# Reading a minibinder interface on a bacterial response regulator

A tryptophan on one helix is the landmark of this site on the target, a response regulator from Gammaproteobacteria. Every structure and outcome here, and so every statement about binding, is computed rather than measured.

Target sequence: MSEHTDILSDAERAALAAVSAPPPARPVVLVVDDNPVNSEALMLYLKSKGIDGMTADGAQEALFKLHWEPRIALMITDLRMQPEDGLYLIHKVREMQEADRAALSIIVVSGDTDVKEAVDVMHLGVVDFLLKPVDLAKLLELVKRELKLA

Starting minibinder, 92 residues: MKEKKLSKKDEERLKEIIEEINKEIEKIKGTEAYKELKKNEKKFNKSLKEAKKYGSGEEFMRELFAIMMERFDDKFAMKILKILDKAYKKLQ

The tryptophan, target W68, is surrounded by E58, M61 and F65 from binder helix 3 and by D85 and Y88 from helix 4. Helix 4 also lies against target E61, F64 and K65.

## 1. E3K + K52L + D74E

The mutant ranks worse than the start, which remains the working design. Originally, binder E3 touches target T5 from a loop, K52 in helix 2 has no steady partner, and D74 pairs with target K65 near the like-charged E61. The mutant cannot be placed reliably, so its contacts offer no explanation.

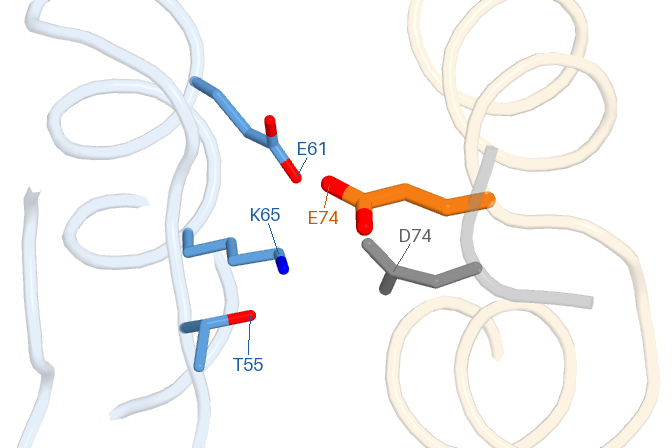
D74E overlaid on the earlier pose near target T55, E61 and K65, with the old side chain gray, the new one orange and target residues blue. In every panel, a dashed line is a polar contact in that particular model; the description keeps to bonds found in a majority of the models.

## 2. E58R + R62Y + F65V

This is a predicted loss. Beforehand, binder E58 meets target W68, R62 meets target P70, and F65 spans target F64, K65, W68 and E69. No dependable arrangement emerges afterward. Valine may be too small to cover that patch, though its effect is not isolated.

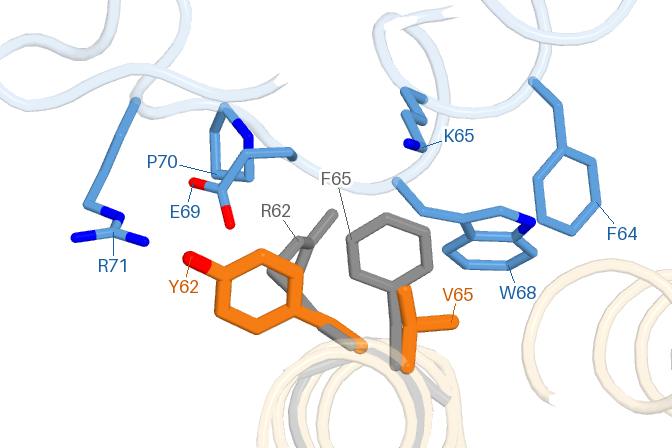
R62Y and F65V on the earlier pose, with target F64, K65, W68, E69, P70 and R71.

## 3. M61F + D74E + M78T

The mutant ranks far better and becomes the working design. The binder shifts, with F61 resting against target W68 as methionine did. Binder E74 keeps the salt bridge to target K65, no longer sits close to target E61, touches M54 and hydrogen-bonds to T55, including its backbone. Binder T78 gives up target F64 but adds a hydrogen bond to K65, while binder K82 gains a salt bridge to target E61.

Better-matched polar groups plausibly explain the gain. No change earns the credit alone, and D74E also appears in the lower-ranked mutant 1.

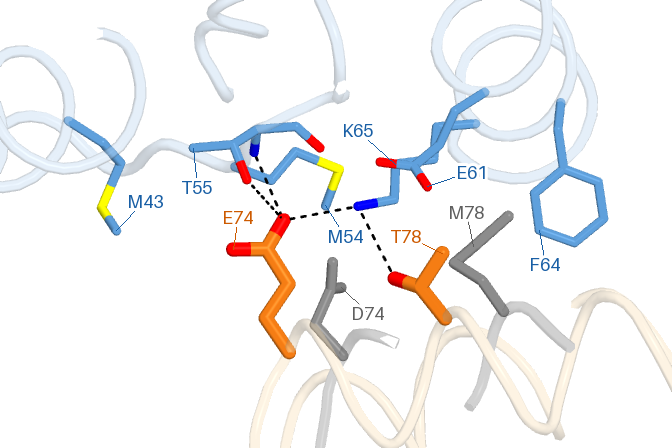
D74E and M78T with target M43, M54, T55, E61, F64 and K65.

## 4. D85L + Y88W

A large predicted loss follows. In the working design, D85 lies against target F64 and Y88 against target W68. More hydrophobic side chains might seem suited to these rings, yet the mutant finds no convincing placement. Shape or lost polarity could be responsible.

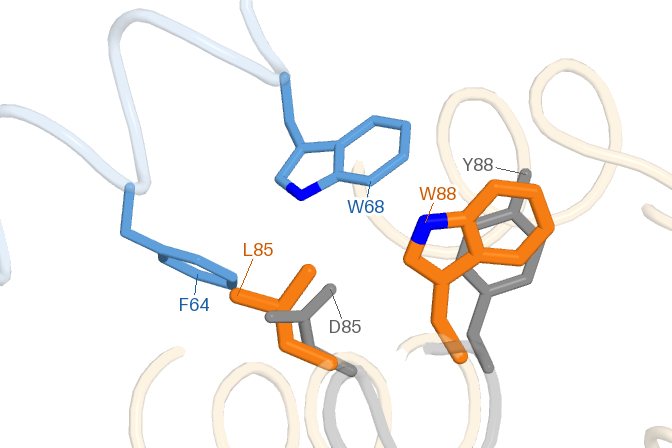
D85L and Y88W on the earlier pose, beside target F64 and W68.

## 5. E58D + I67K

This pair brings a large predicted gain, and both changes join the working design. Binder D58 touches target W68 as glutamate did, with the same charge on a shorter side chain. Binder position 67, also in helix 3, has no steady target contact before or after. The contacts do not explain the gain.

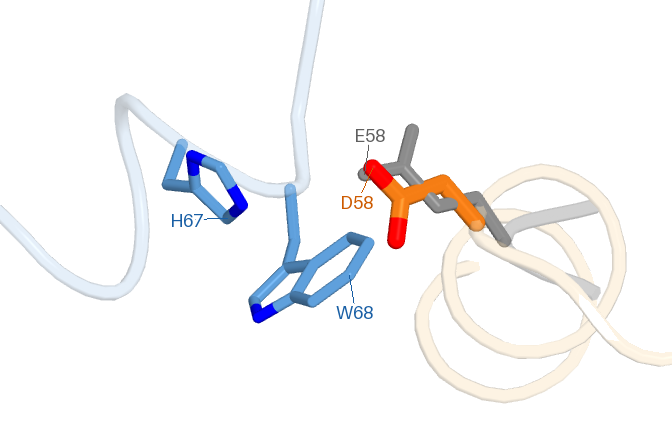
E58D beside target H67 and W68.

## 6. F61H + K82R + Y88F

Against the new working design, the mutant ranks far worse. Binder F61 and Y88 flank target W68, and K82 bridges to target E61 while touching F64. The changes look mild, but they make one ring more polar, strip the other's hydroxyl and enlarge the cationic group. With the mutant's position uncertain, any could matter.

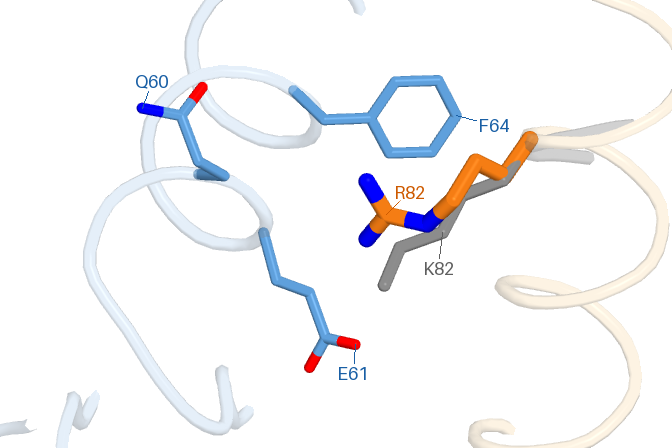
K82R on the earlier pose, with target Q60, E61 and F64.

## 7. L81M + K82M

The result is a predicted loss. Both methionines keep their predecessors' neighbors, target F64 for M81 and target E61 and F64 for M82, but the salt bridge to E61 disappears. Binder F61 gains contact with target F64, and R62 with target W68. The added packing apparently cannot replace the charge pair, although L81M may also contribute.

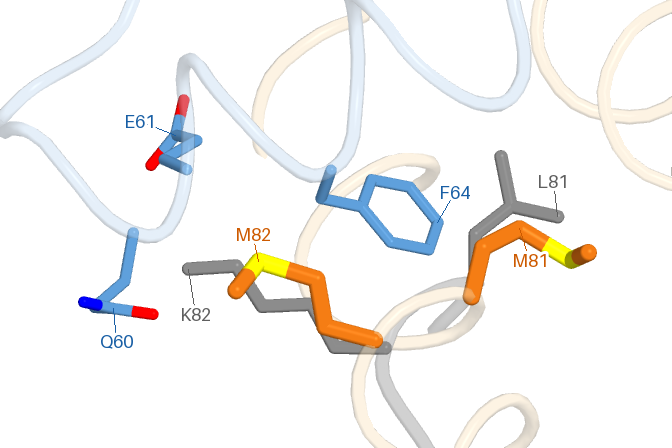
K82M and L81M with target Q60, E61 and F64.

## 8. D58P + M69F + Y88F

This combination ranks far worse. Binder D58 and Y88 border target W68, while binder M69 only grazes target M54 and K65. The mutant yields no trustworthy complex. Proline may disturb helix 3, and Y88F recurs from mutant 6, but neither is tested alone.

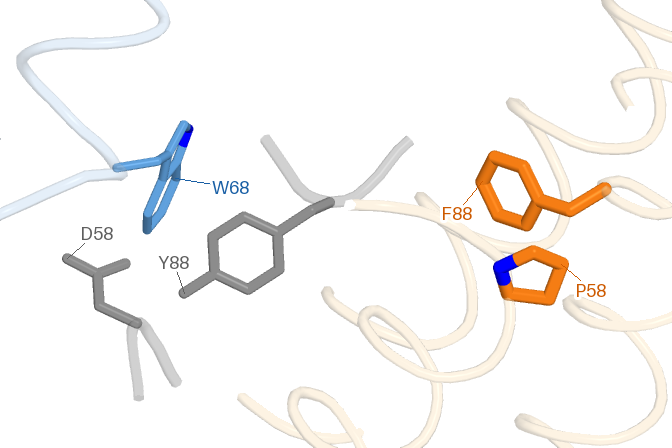
D58P and Y88F on the earlier pose, around target W68.

## 9. D58R + Y88D

The predicted loss is large. Both original binder residues contact target W68, and where their replacements sit is uncertain. Aspartate removes an aromatic neighbor of the tryptophan, while arginine swaps a short acid for a long base. Either could unsettle the packing.

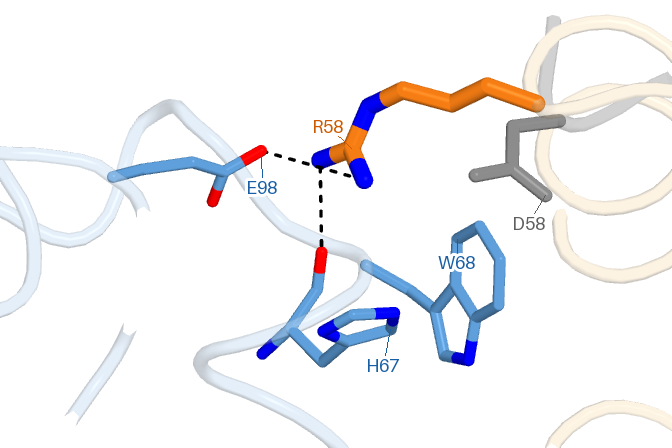
D58R with target H67, W68 and E98.

## 10. F61V + F65S

The mutant ranks far below the working design. Binder F61 and F65 both lean on target W68, with F65 also reaching target F64, K65 and E69. Without these rings, no clear docking is predicted, probably because valine and serine supply too little nonpolar surface.

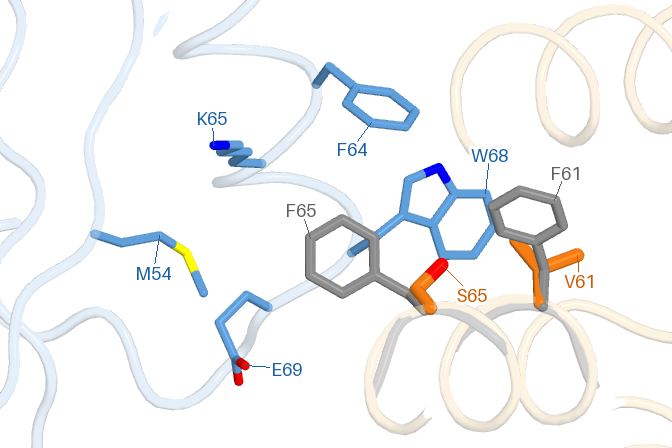
F65S and F61V on the earlier pose, with target M54, F64, K65, W68 and E69.

## 11. D58E + K82I + D85L

These changes give a large predicted loss, and the binder's placement becomes unreliable. Isoleucine cannot reproduce binder K82's salt bridge to target E61, nor leucine the hydrogen bond that D85 makes to target W68 in the working design. D58E also undoes part of mutant 5 beside that tryptophan, leaving several possible causes.

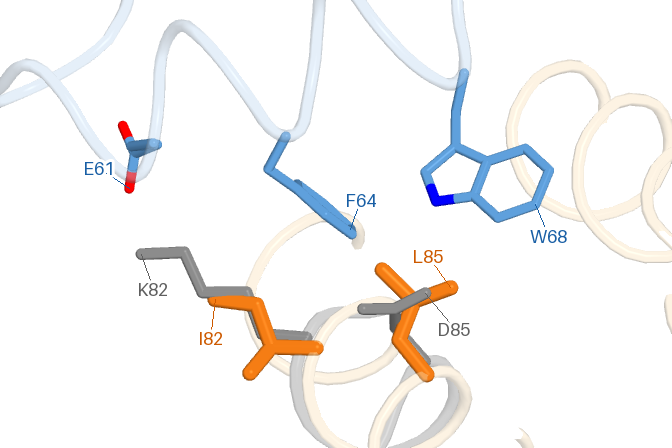
D85L and K82I on the earlier pose, with target E61, F64 and W68.

## 12. D58Q + R62W + F65L

Here the ranking is far worse. Binder D58 normally meets target W68, R62 meets target P70, and F65 covers the patch around target K65. No reliable new contacts can be read. Leucine stays hydrophobic but lacks a flat ring, and tryptophan may fit poorly beside the target loop.

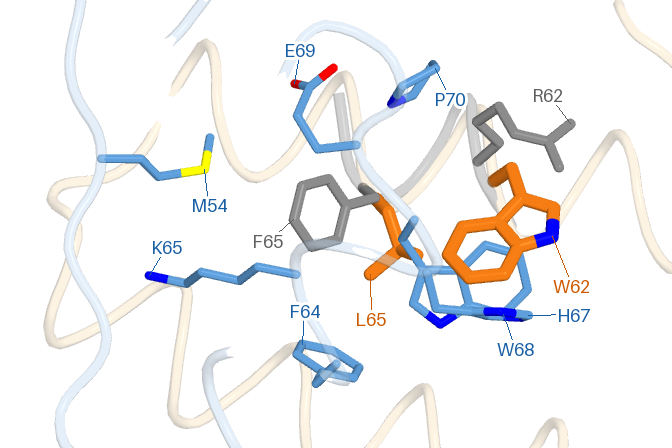
R62W and F65L on the earlier pose, with target M54, F64, K65, H67, W68, E69 and P70.

## 13. F61E + R62H + E74M

A large predicted loss results, with no settled binding mode. Methionine lacks the carboxylate that ties binder E74 to target K65 and the T55 backbone. The other changes put a charge where a ring met target W68 and shorten the side chain beside target P70. Both polar pairing and packing may suffer.

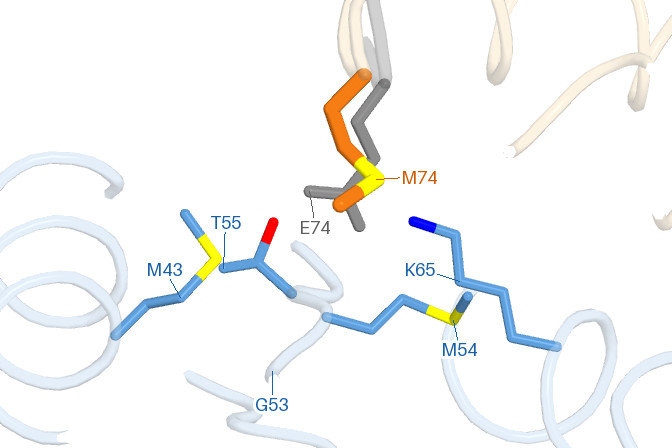
E74M on the earlier pose, with target M43, G53, M54, T55 and K65.

## 14. F65I + T78E

This mutant ranks far worse. Binder F65 and T78 both contact target K65, the threonine through a hydrogen bond, and the altered complex is too uncertain to interpret. Branched isoleucine may cover less than the ring, and glutamate at binder position 78 may repel nearby target E61.

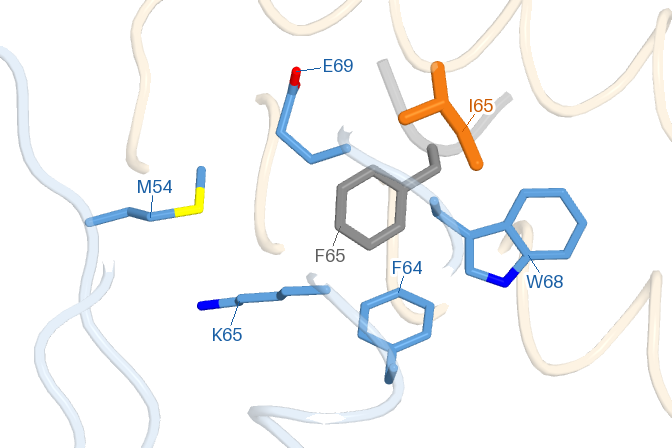
F65I with target M54, F64, K65, W68 and E69.

## 15. F65Y + E74T

The pair produces a large predicted loss. The binder shifts, and Y65 keeps target F64, W68 and E69 but loses K65. Binder T74 holds none of glutamate's contacts with target M54, T55 and K65, and binder T78 loses its hydrogen bond to K65. Release of this target lysine is a plausible cause, though the changes cannot be separated.

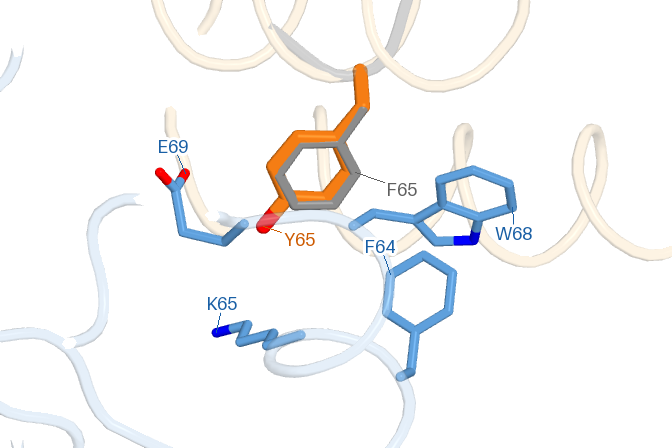
F65Y with target F64, K65, W68 and E69, the old binder overlaid on the new pose.

## The resulting design

Mutant 5 is the overall best. It carries E58D + M61F + I67K + D74E + M78T, ranks far better than the start and has a confidently predicted interface.

Final sequence: MKEKKLSKKDEERLKEIIEEINKEIEKIKGTEAYKELKKNEKKFNKSLKEAKKYGSGDEFFRELFAKMMERFDEKFATKILKILDKAYKKLQ

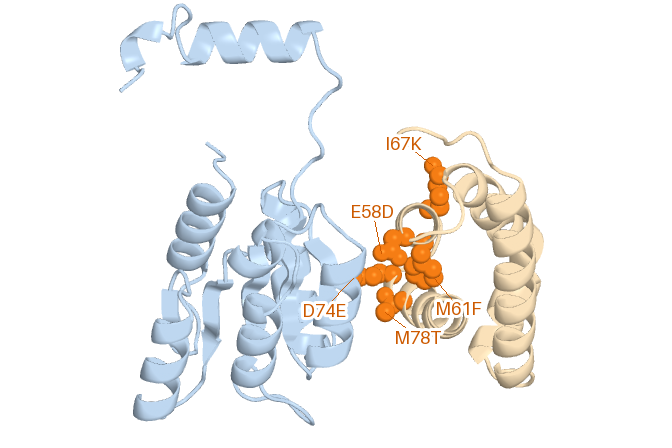
The whole final complex, with the target pale blue, the binder pale orange and side chains that differ from the start as orange spheres.

## What this target wants

The predictions favor an aromatic enclosure for target W68, built from binder F61, F65 and Y88, with a short acid at D58 and a hydrogen-bond acceptor at D85. Nonpolar binder L81 covers target F64, and the long R62 side chain rests against target P70.

Alongside, they favor matched polar partners. Binder E74 reaches target K65 and the T55 backbone, and small, polar T78 hydrogen-bonds to the same lysine. Binder K82 pairs with target E61, and binder K75, never varied, with target E40.

Because every mutant combines changes, these preferences are inferences. The predictions argue against shrinking the binder's aromatic residues, replacing E74, K82 or D85 with uncharged side chains, or placing an acid beside target E61.